# Reading the interface between a minibinder and HlyU

The surface this binder covers on HlyU, a transcriptional activator from Hyphomicrobiales, brings together an N-terminal helix rich in phenylalanine and leucine, neighboring strands with an adjoining loop, and the C-terminal tail. An 87-residue helical minibinder meets it with its first two helices. All structures and outcomes here are computed, and none has been tested by experiment.

Target sequence: MAGFLKRLFGGGGEETSNPENQKPNEIYKEVEIRANPMKDSSGQWRVAGTVTKNIDGVNATRKFIRADLVQGKDEAIAASVNKAKMIIDQNGPSLWKGDDNQPV

Starting binder: SNLALKRLKKLKFLIQMGLMIFTDAAEQGKFTEKTEKEFKEFANDLFSLYSKEGVTNIFIRELKKMGPSPEIYARHMRLFMKVAKAQ

A model of the two together, with the target as the first chain:
Amino acid sequence: MAGFLKRLFGGGGEETSNPENQKPNEIYKEVEIRANPMKDSSGQWRVAGTVTKNIDGVNATRKFIRADLVQGKDEAIAASVNKAKMIIDQNGPSLWKGDDNQPV
Amino acid sequence: SNLALKRLKKLKFLIQMGLMIFTDAAEQGKFTEKTEKEFKEFANDLFSLYSKEGVTNIFIRELKKMGPSPEIYARHMRLFMKVAKAQ
């Protein structure tokens, strides 16, 4: 896999271990938010992350990514957390319908 | 096989995540020249994924017969142009 998808999801650009071992950046309405901004080739950071909710003892996780690019990593983390809150509020219970790795 | 199905689901997930970026850019009115270059690269990646040997022979042949990459590309290009209002 080469090109845009490799820069986004593959290759040697991963900097962290399994995201499930990362402490959540925030818990919002019982949903664990984990920011995972992705550095692009120009050095900017793309807004991305996961939201996880425990439903009947089972963790359901959804991944999100957005067009937003910001210069600083800390700024991208804050933007990713804020975007996750908007996703949670806008989707409500329907966020958890469907497959576990369904993008939102 | 189960492994081939898992690989196809992963490929569909990657495609959906990539398209989410470009749909979001269009909805925000932020479809710039950089975004267009990235979209063209993404479209080329989609065509390469359908042509790439080493996924599974059965699923590769079925994907080629259906041509979902060209339809996905064309549909989302029309969507991006419509939402961006050609501003």
């Amino acid at each position: 896999m080469a090109g845009f998808l490799k820069r986004l999801f593959g290759g040697g650009g991963e900097e962290t271990s399994n995201p499930e071992n990362q402490k959540p950046n925030e818990i919002y309405k019982e949903v664990e938010i984990r920011a995972n901004p992705m550095k692009d080739s120009s050095g900017q950071w793309r807004v991305a992350g996961t939201v996880t909710k425990n439903i009947d003892g089972v963790n359901a996780t959804r991944k999100f990514i957005r067009a937003d690019l910001v210069q600083g990593k800390d700024e991208a983390i804050a933007a990713s957390v804020n975007k996750a809150k908007m996703i949670i509020d806008q989707n409500g219970p329907s966020l958890w319908k469907g497959d576990d790795n369904q993008p939102v | 096989s189960n492994l081939a199905l898992k690989r196809l689901k992963k490929l569909k997930f990657l495609i959906q995540m990539g398209l989410m970026i470009f749909t979001d850019a269009a909805e925000q009115g932020k479809f710039t020249e950089k975004t267009e270059k990235e979209f063209k690269e993404f479209a080329n990646d989609l065509f390469s994924l359908y042509s790439k040997e080493g996924v599974t022979n059965i699923f590769i042949r079925e994907l080629k017969k259906m041509g979902p990459s060209p339809e996905i590309y064309a549909r989302h290009m029309r969507l991006f142009m419509k939402v961006a209002k050609a501003q």

Mutations always refer to the binder. Each mutant is built on the running best, initially the starting binder, and compared with it.

## The face formed by helices 1 and 2

For the binder carrying L14F, I21R and D45N, predicted association is strongly disfavored relative to the running best. Originally, Leu14 touches target Phe9, Ile21 sits among target Phe4, Leu8, Arg46, Ile65 and Ala67, and Asp45 hydrogen-bonds to the backbone of target Phe4 and Leu5. Arginine plausibly suits a greasy site beside another arginine poorly, but the mutant cannot be placed reliably, and no mutation is isolated.

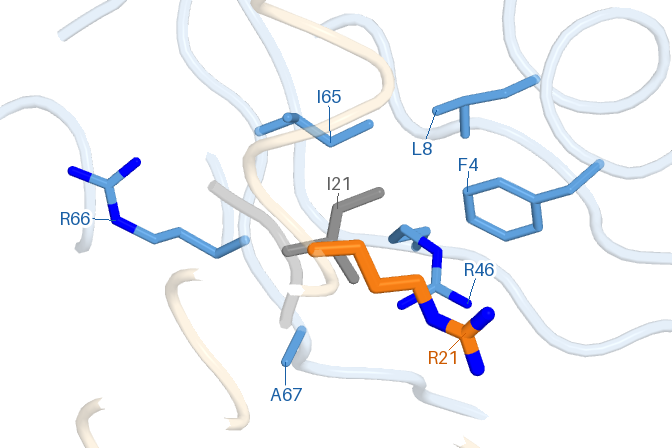
I21R laid onto the earlier pose near target Phe4, Arg46 and Ile65, with the old side chain gray, the new one orange and target residues blue. Dashes in these pictures mark polar contacts in a single prediction; the text follows the consensus of the predictions, so the two can differ.

When it comes to M17K, E38K and F42R, predicted binding gets much worse. Met17 on helix 1 lies against target Phe9, Ile65 and Pro103. On helix 2, Glu38 pairs with target Arg46, and Phe42 covers target Phe4 and Leu5. No dependable complex emerges for the mutant, perhaps because it brings positive charges to a largely nonpolar surface.

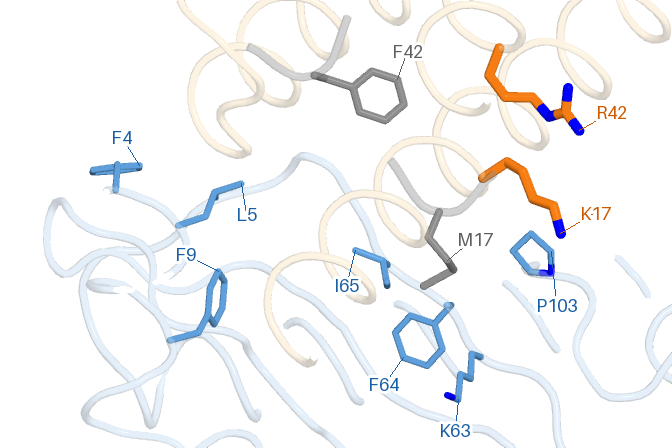
M17K and F42R with target Phe4, Leu5, Phe9, Ile65 and Pro103.

The computed effect of D24T, Q28A and F42L on binding is highly detrimental. Asp24 and Gln28 on helix 1 normally hydrogen-bond to the target's Ala67 backbone and Asp68, respectively. Alanine cannot supply such a bond, and leucine offers less surface than Phe42, but the mutant's placement is too uncertain to show which matters.

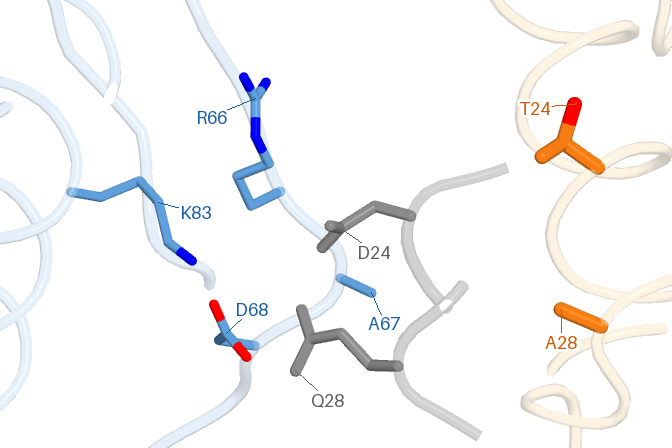
D24T and Q28A laid onto the earlier pose beside target Arg66, Ala67, Asp68 and Lys83.

The M20L variant is predicted to bind much more strongly. Leu20 on helix 1 keeps methionine's contacts with target Ile65, Pro103 and Val104 and gives up target Arg66, while binder Leu46 now reaches target Leu5. A branched, less flexible side chain may fit this nonpolar patch more snugly. M20L is carried forward.

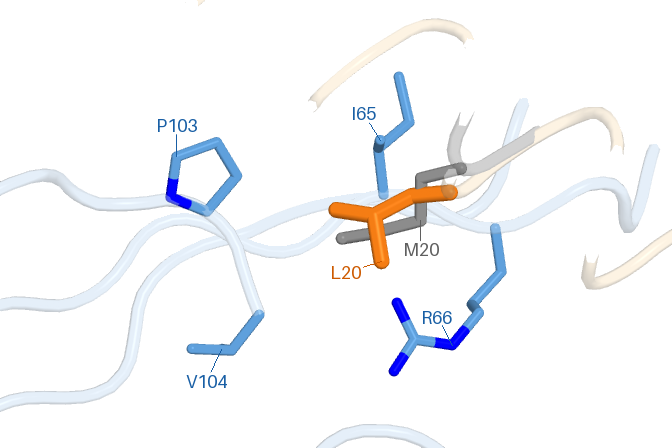
M20L among target Ile65, Arg66, Pro103 and Val104.

In simulations of the complex, the Y50F, N57K and K82L variant is predicted to bind far less favorably than the running best. These positions, in a loop, helix 3 and helix 4, make no lasting target contact before or after. Binder Leu46 leaves target Leu5, but the contacts do not explain so large a drop.

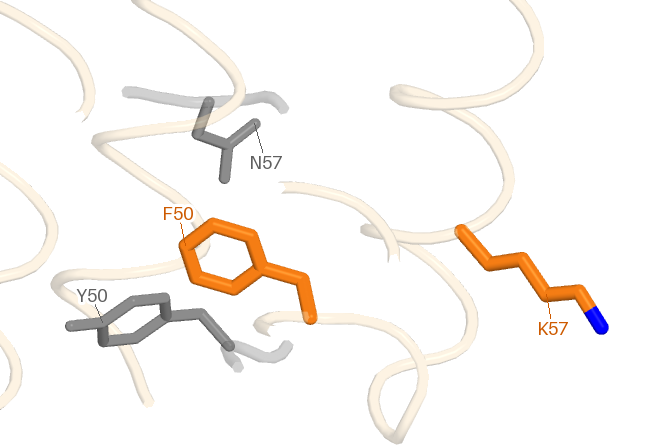
Y50F and N57K, with no target residue close enough to draw.

For the binder carrying E38D, D45E and A86Q, modelled association is strongly disfavored. Asp38 still touches target Phe4 and adds a salt bridge to target Arg7. Glu45 preserves the backbone hydrogen bonds, and position 86 on helix 4 stays out of contact. However, binder Leu46 and Leu49 lose target Leu5 and Met1, suggesting that helix 2 sits differently.

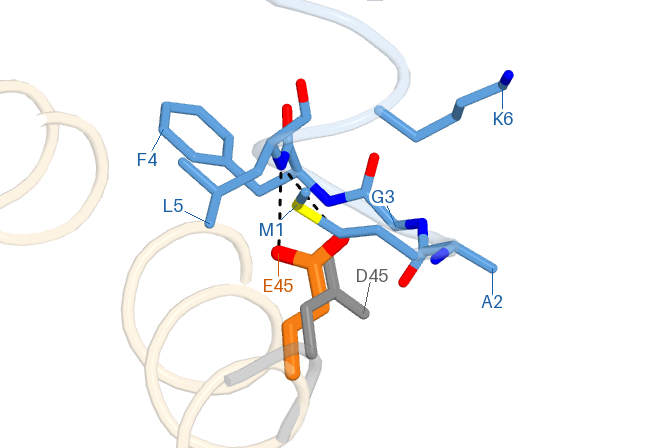
D45E beside target residues Met1 through Lys6.

## Around target Ile65 and the chain ends

With L20Q, predicted binding gets much worse. Gln20 keeps leucine's neighbors and adds hydrogen bonds to target Arg66 and the backbone of target Lys63 and Ile65, while binder Leu46 loses target Leu5. A buried amide must shed its water, and the new bonds may not repay that cost here.

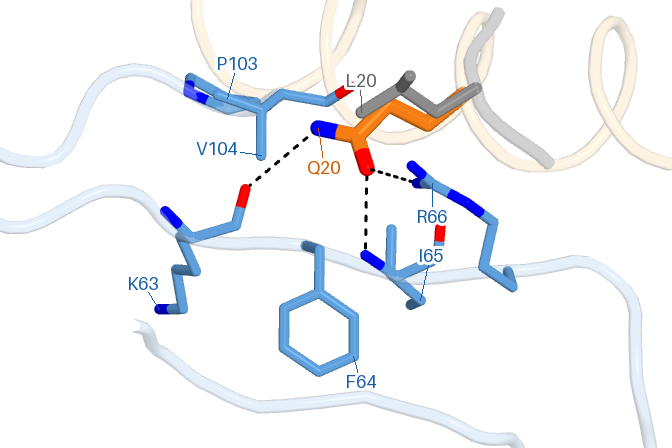
L20Q with target Lys63, Ile65, Arg66, Pro103 and Val104.

The computed effect of F13E, L20Q and K34G on binding is roughly neutral, so the running best stands. Glu13 on helix 1 gives up phenylalanine's contacts with target Lys63 and Pro103, Gln20 again bonds to target Ile65 and Arg66, and position 34 has no stable contact in either design. Binder Met17 trades target Pro103 for Met38, and binder Glu38 pairs with target Arg7. The accompanying mutations apparently offset the glutamine penalty, though how is unclear.

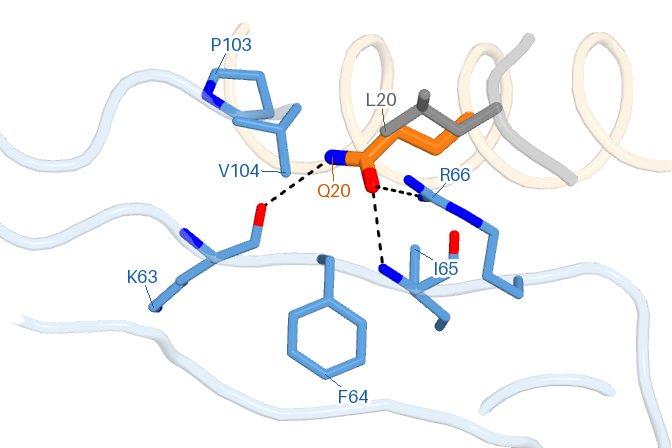
L20Q in the triple mutant, near target Ile65, Arg66 and Pro103.

The I21Y, F22P and L46P variant is expected to bind far less strongly. Ile21 and Phe22 both rest against target Phe4 in the running best, and Leu46 meets target Leu5. The mutant has no trustworthy docked arrangement. Proline lacks the backbone hydrogen that a helix needs, so both contacting helices may be distorted.

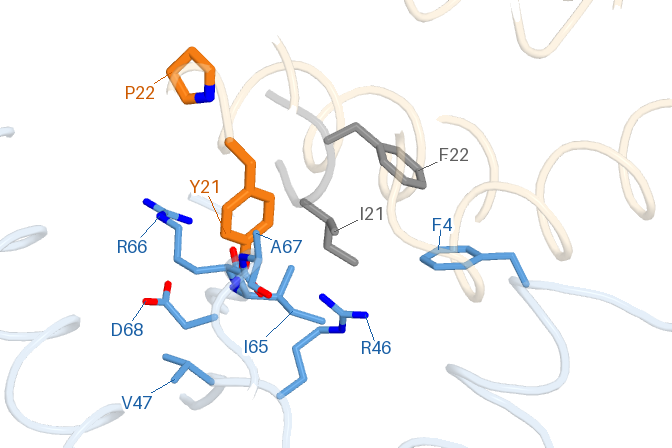
I21Y and F22P laid onto the earlier pose near target Phe4, Arg46 and Ile65.

In simulations, the variant with I21Y alone is predicted to bind far less favorably than the running best. Tyr21 hydrogen-bonds to target Arg46 but loses target Phe4. Along helix 1, Phe13 leaves target Lys63, Leu20 leaves target Ile65, and Asp24 loses its bond to target Ala67. The larger ring seems to push the helix out of position.

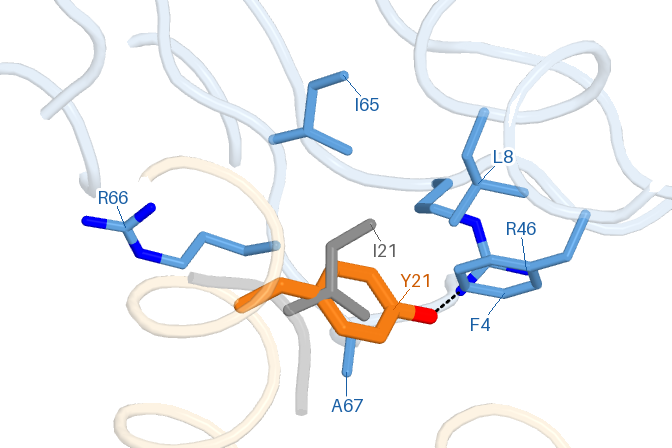
I21Y among target Phe4, Leu8, Arg46, Ile65 and Ala67.

For the binder carrying L49M, predicted association is on par with the running best, and the mutation is not kept. Either side chain touches target Met1 from the end of helix 2, consistent with an even exchange of nonpolar groups.

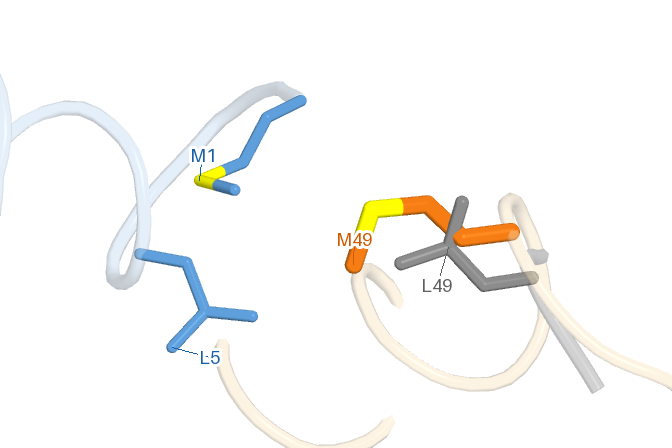
L49M beside target Met1 and Leu5.

When it comes to F13I, L20Q and K40E, modelled binding gets much worse. Ile13 touches target Asn101 in place of Lys63 and Pro103. Gln20 bonds to target Ile65 and Arg66 but loses Val104, and position 40 on helix 2 remains out of contact. Glutamine could account for the drop, with these partners failing to compensate.

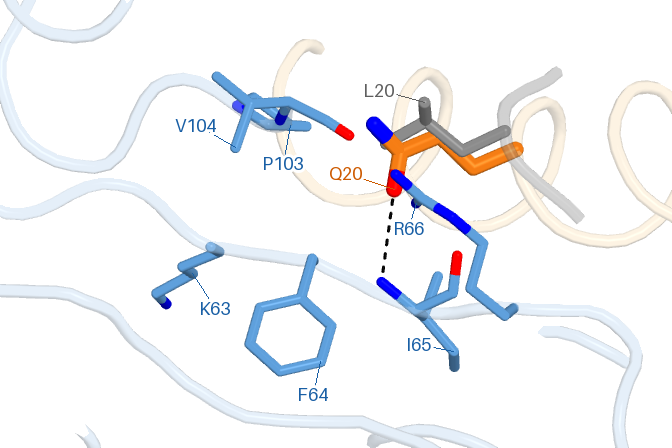
L20Q with target Ile65, Arg66, Pro103 and Val104.

## The interface and its surroundings

The predicted effect of L3E, G54D and R61E on binding is favorable. Neither position 3 on helix 1 nor positions 54 and 61 on helix 3 engage the target, before or after. The added negative charge may complement the target's basic residues or help the binder's fold, but the contacts offer no explanation. Binder Leu46 loses target Leu5 here too, so that contact appears dispensable. All three mutations join M20L in the running best.

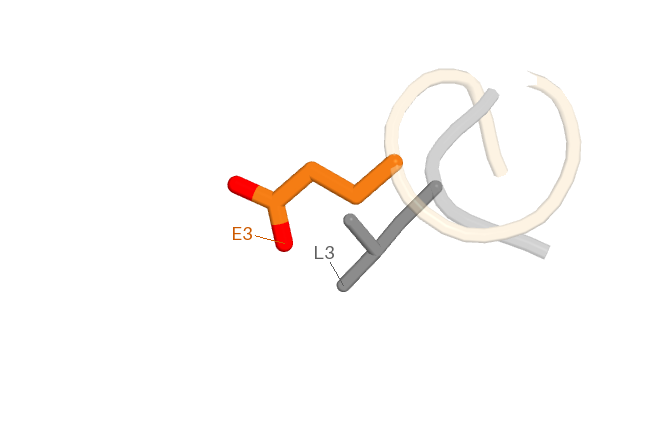
L3E, with no target residue near enough to show.

The F13Y, D45E and Y50F variant is predicted to bind about as strongly as the running best and is not kept. Tyr13 retains the ring's contacts and hydrogen-bonds to target Glu15 and Lys63. Glu45 extends its backbone bonding to target Lys6, while position 50 stays off the interface. Extra hydrogen bonds need not bring a net gain.

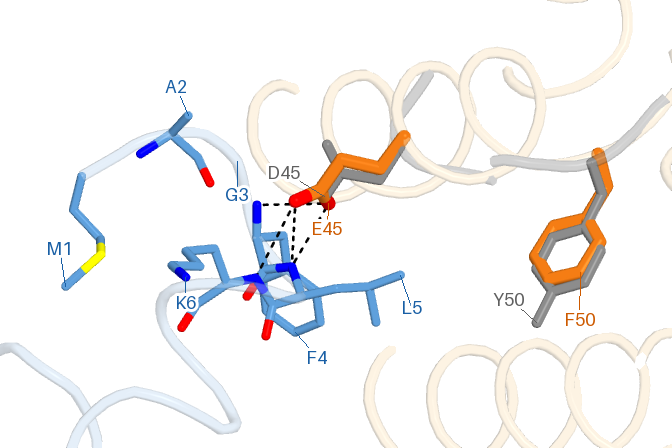
D45E and Y50F with target residues Met1 through Lys6.

In the modelled complex, the F13Y, L20N and E38D variant is predicted to bind less favorably than the running best. Tyr13 bonds to target Lys63, and binder Asp38 and Lys12 form salt bridges with target Arg7 and Asp99. Yet Asn20 loses target Ile65 and Pro103, keeping only Val104. That lost packing is a plausible cause, although it is not isolated.

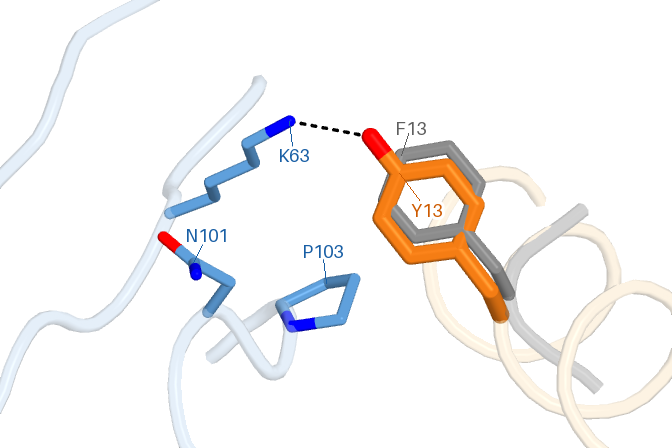
F13Y beside target Lys63, Asn101 and Pro103.

For the binder carrying L49D, computed association is level with the running best, which stays in place. Leu49 only grazes target Met1 and Leu5, whereas Asp49 hydrogen-bonds to the Met1 backbone. This position probably remains exposed enough to accept either chemistry.

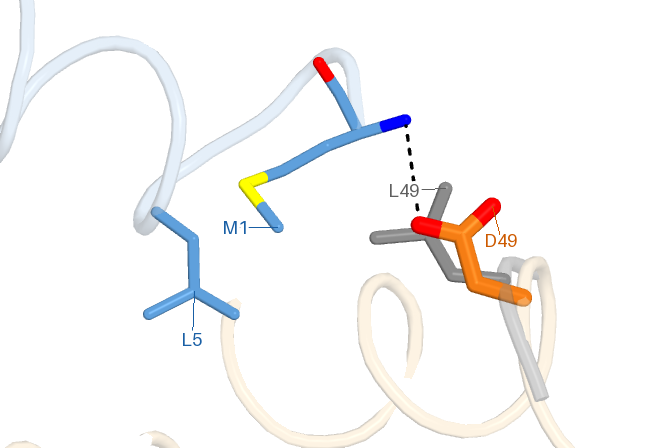
L49D near target Met1 and Leu5.

With Q16M, A25Y and F42I, predicted binding gets worse. On helix 1, Met16 adds target Gln102 to the existing Pro103 contact, and Tyr25 leans on target Ala67, which alanine hardly reaches. However, Ile42 and binder Leu14 lose target Leu5, and binder Ile21 and Phe22 lose target Phe4. Looser packing around the target's N-terminal helix may outweigh the gains.

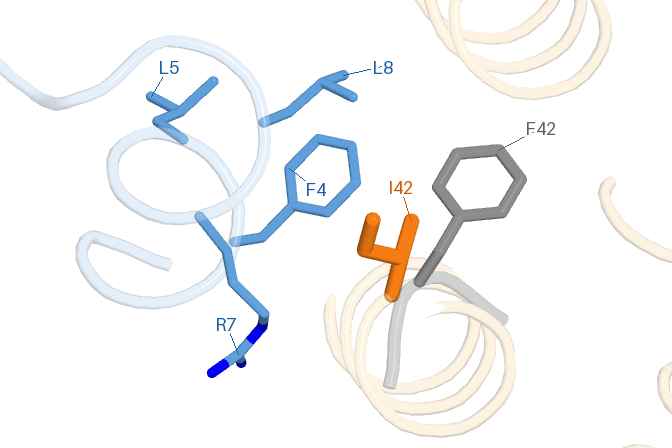
F42I with target Phe4, Leu5, Arg7 and Leu8.

## The whole interface

The best design overall carries L3E, M20L, G54D and R61E. Its interface is modelled with confidence, and its predicted binding is far better than that of the starting binder.

Final binder: SNEALKRLKKLKFLIQMGLLIFTDAAEQGKFTEKTEKEFKEFANDLFSLYSKEDVTNIFIEELKKMGPSPEIYARHMRLFMKVAKAQ

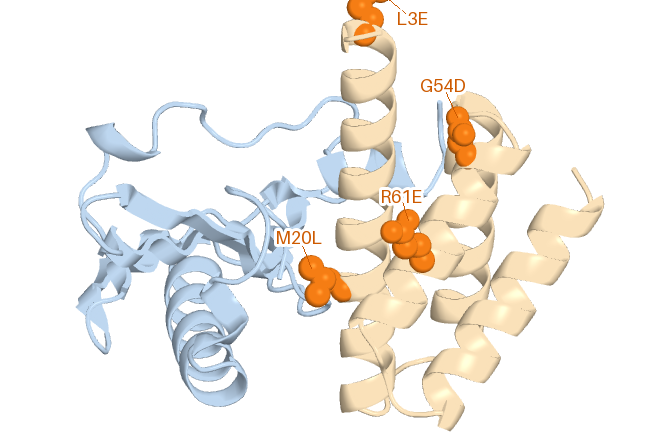
The final complex, with the target pale blue, the binder pale orange and side chains that differ from the start as orange spheres.

The predictions favor a nonpolar center of well-fitted side chains. Single mutants give the clearest evidence: binder position 20 prefers leucine to methionine or glutamine against target Ile65, Pro103 and Val104, and position 21 prefers isoleucine to tyrosine between target Phe4 and Ile65. Binder Leu14, Phe22 and Phe42 cover the target's N-terminal helix, while Met17 and an aromatic residue at 13 meet target Pro103, though these positions change only in combinations.

Polar binder residues border this center in the favored design. Asp24 and Gln28 bond to target Ala67 and Asp68, Glu41 pairs with target Arg7, and a carboxylate at 45 holds the backbone of target Phe4 and Leu5. Position 49 is tolerant, and acidic residues at 3, 54 and 61 are favored as a group.

The predictions argue against positive charges in the nonpolar center, prolines in the contacting helices, and trading close packing for extra hydrogen bonds. Positions away from the target also deserve care, since mutations there shift predicted binding in both directions.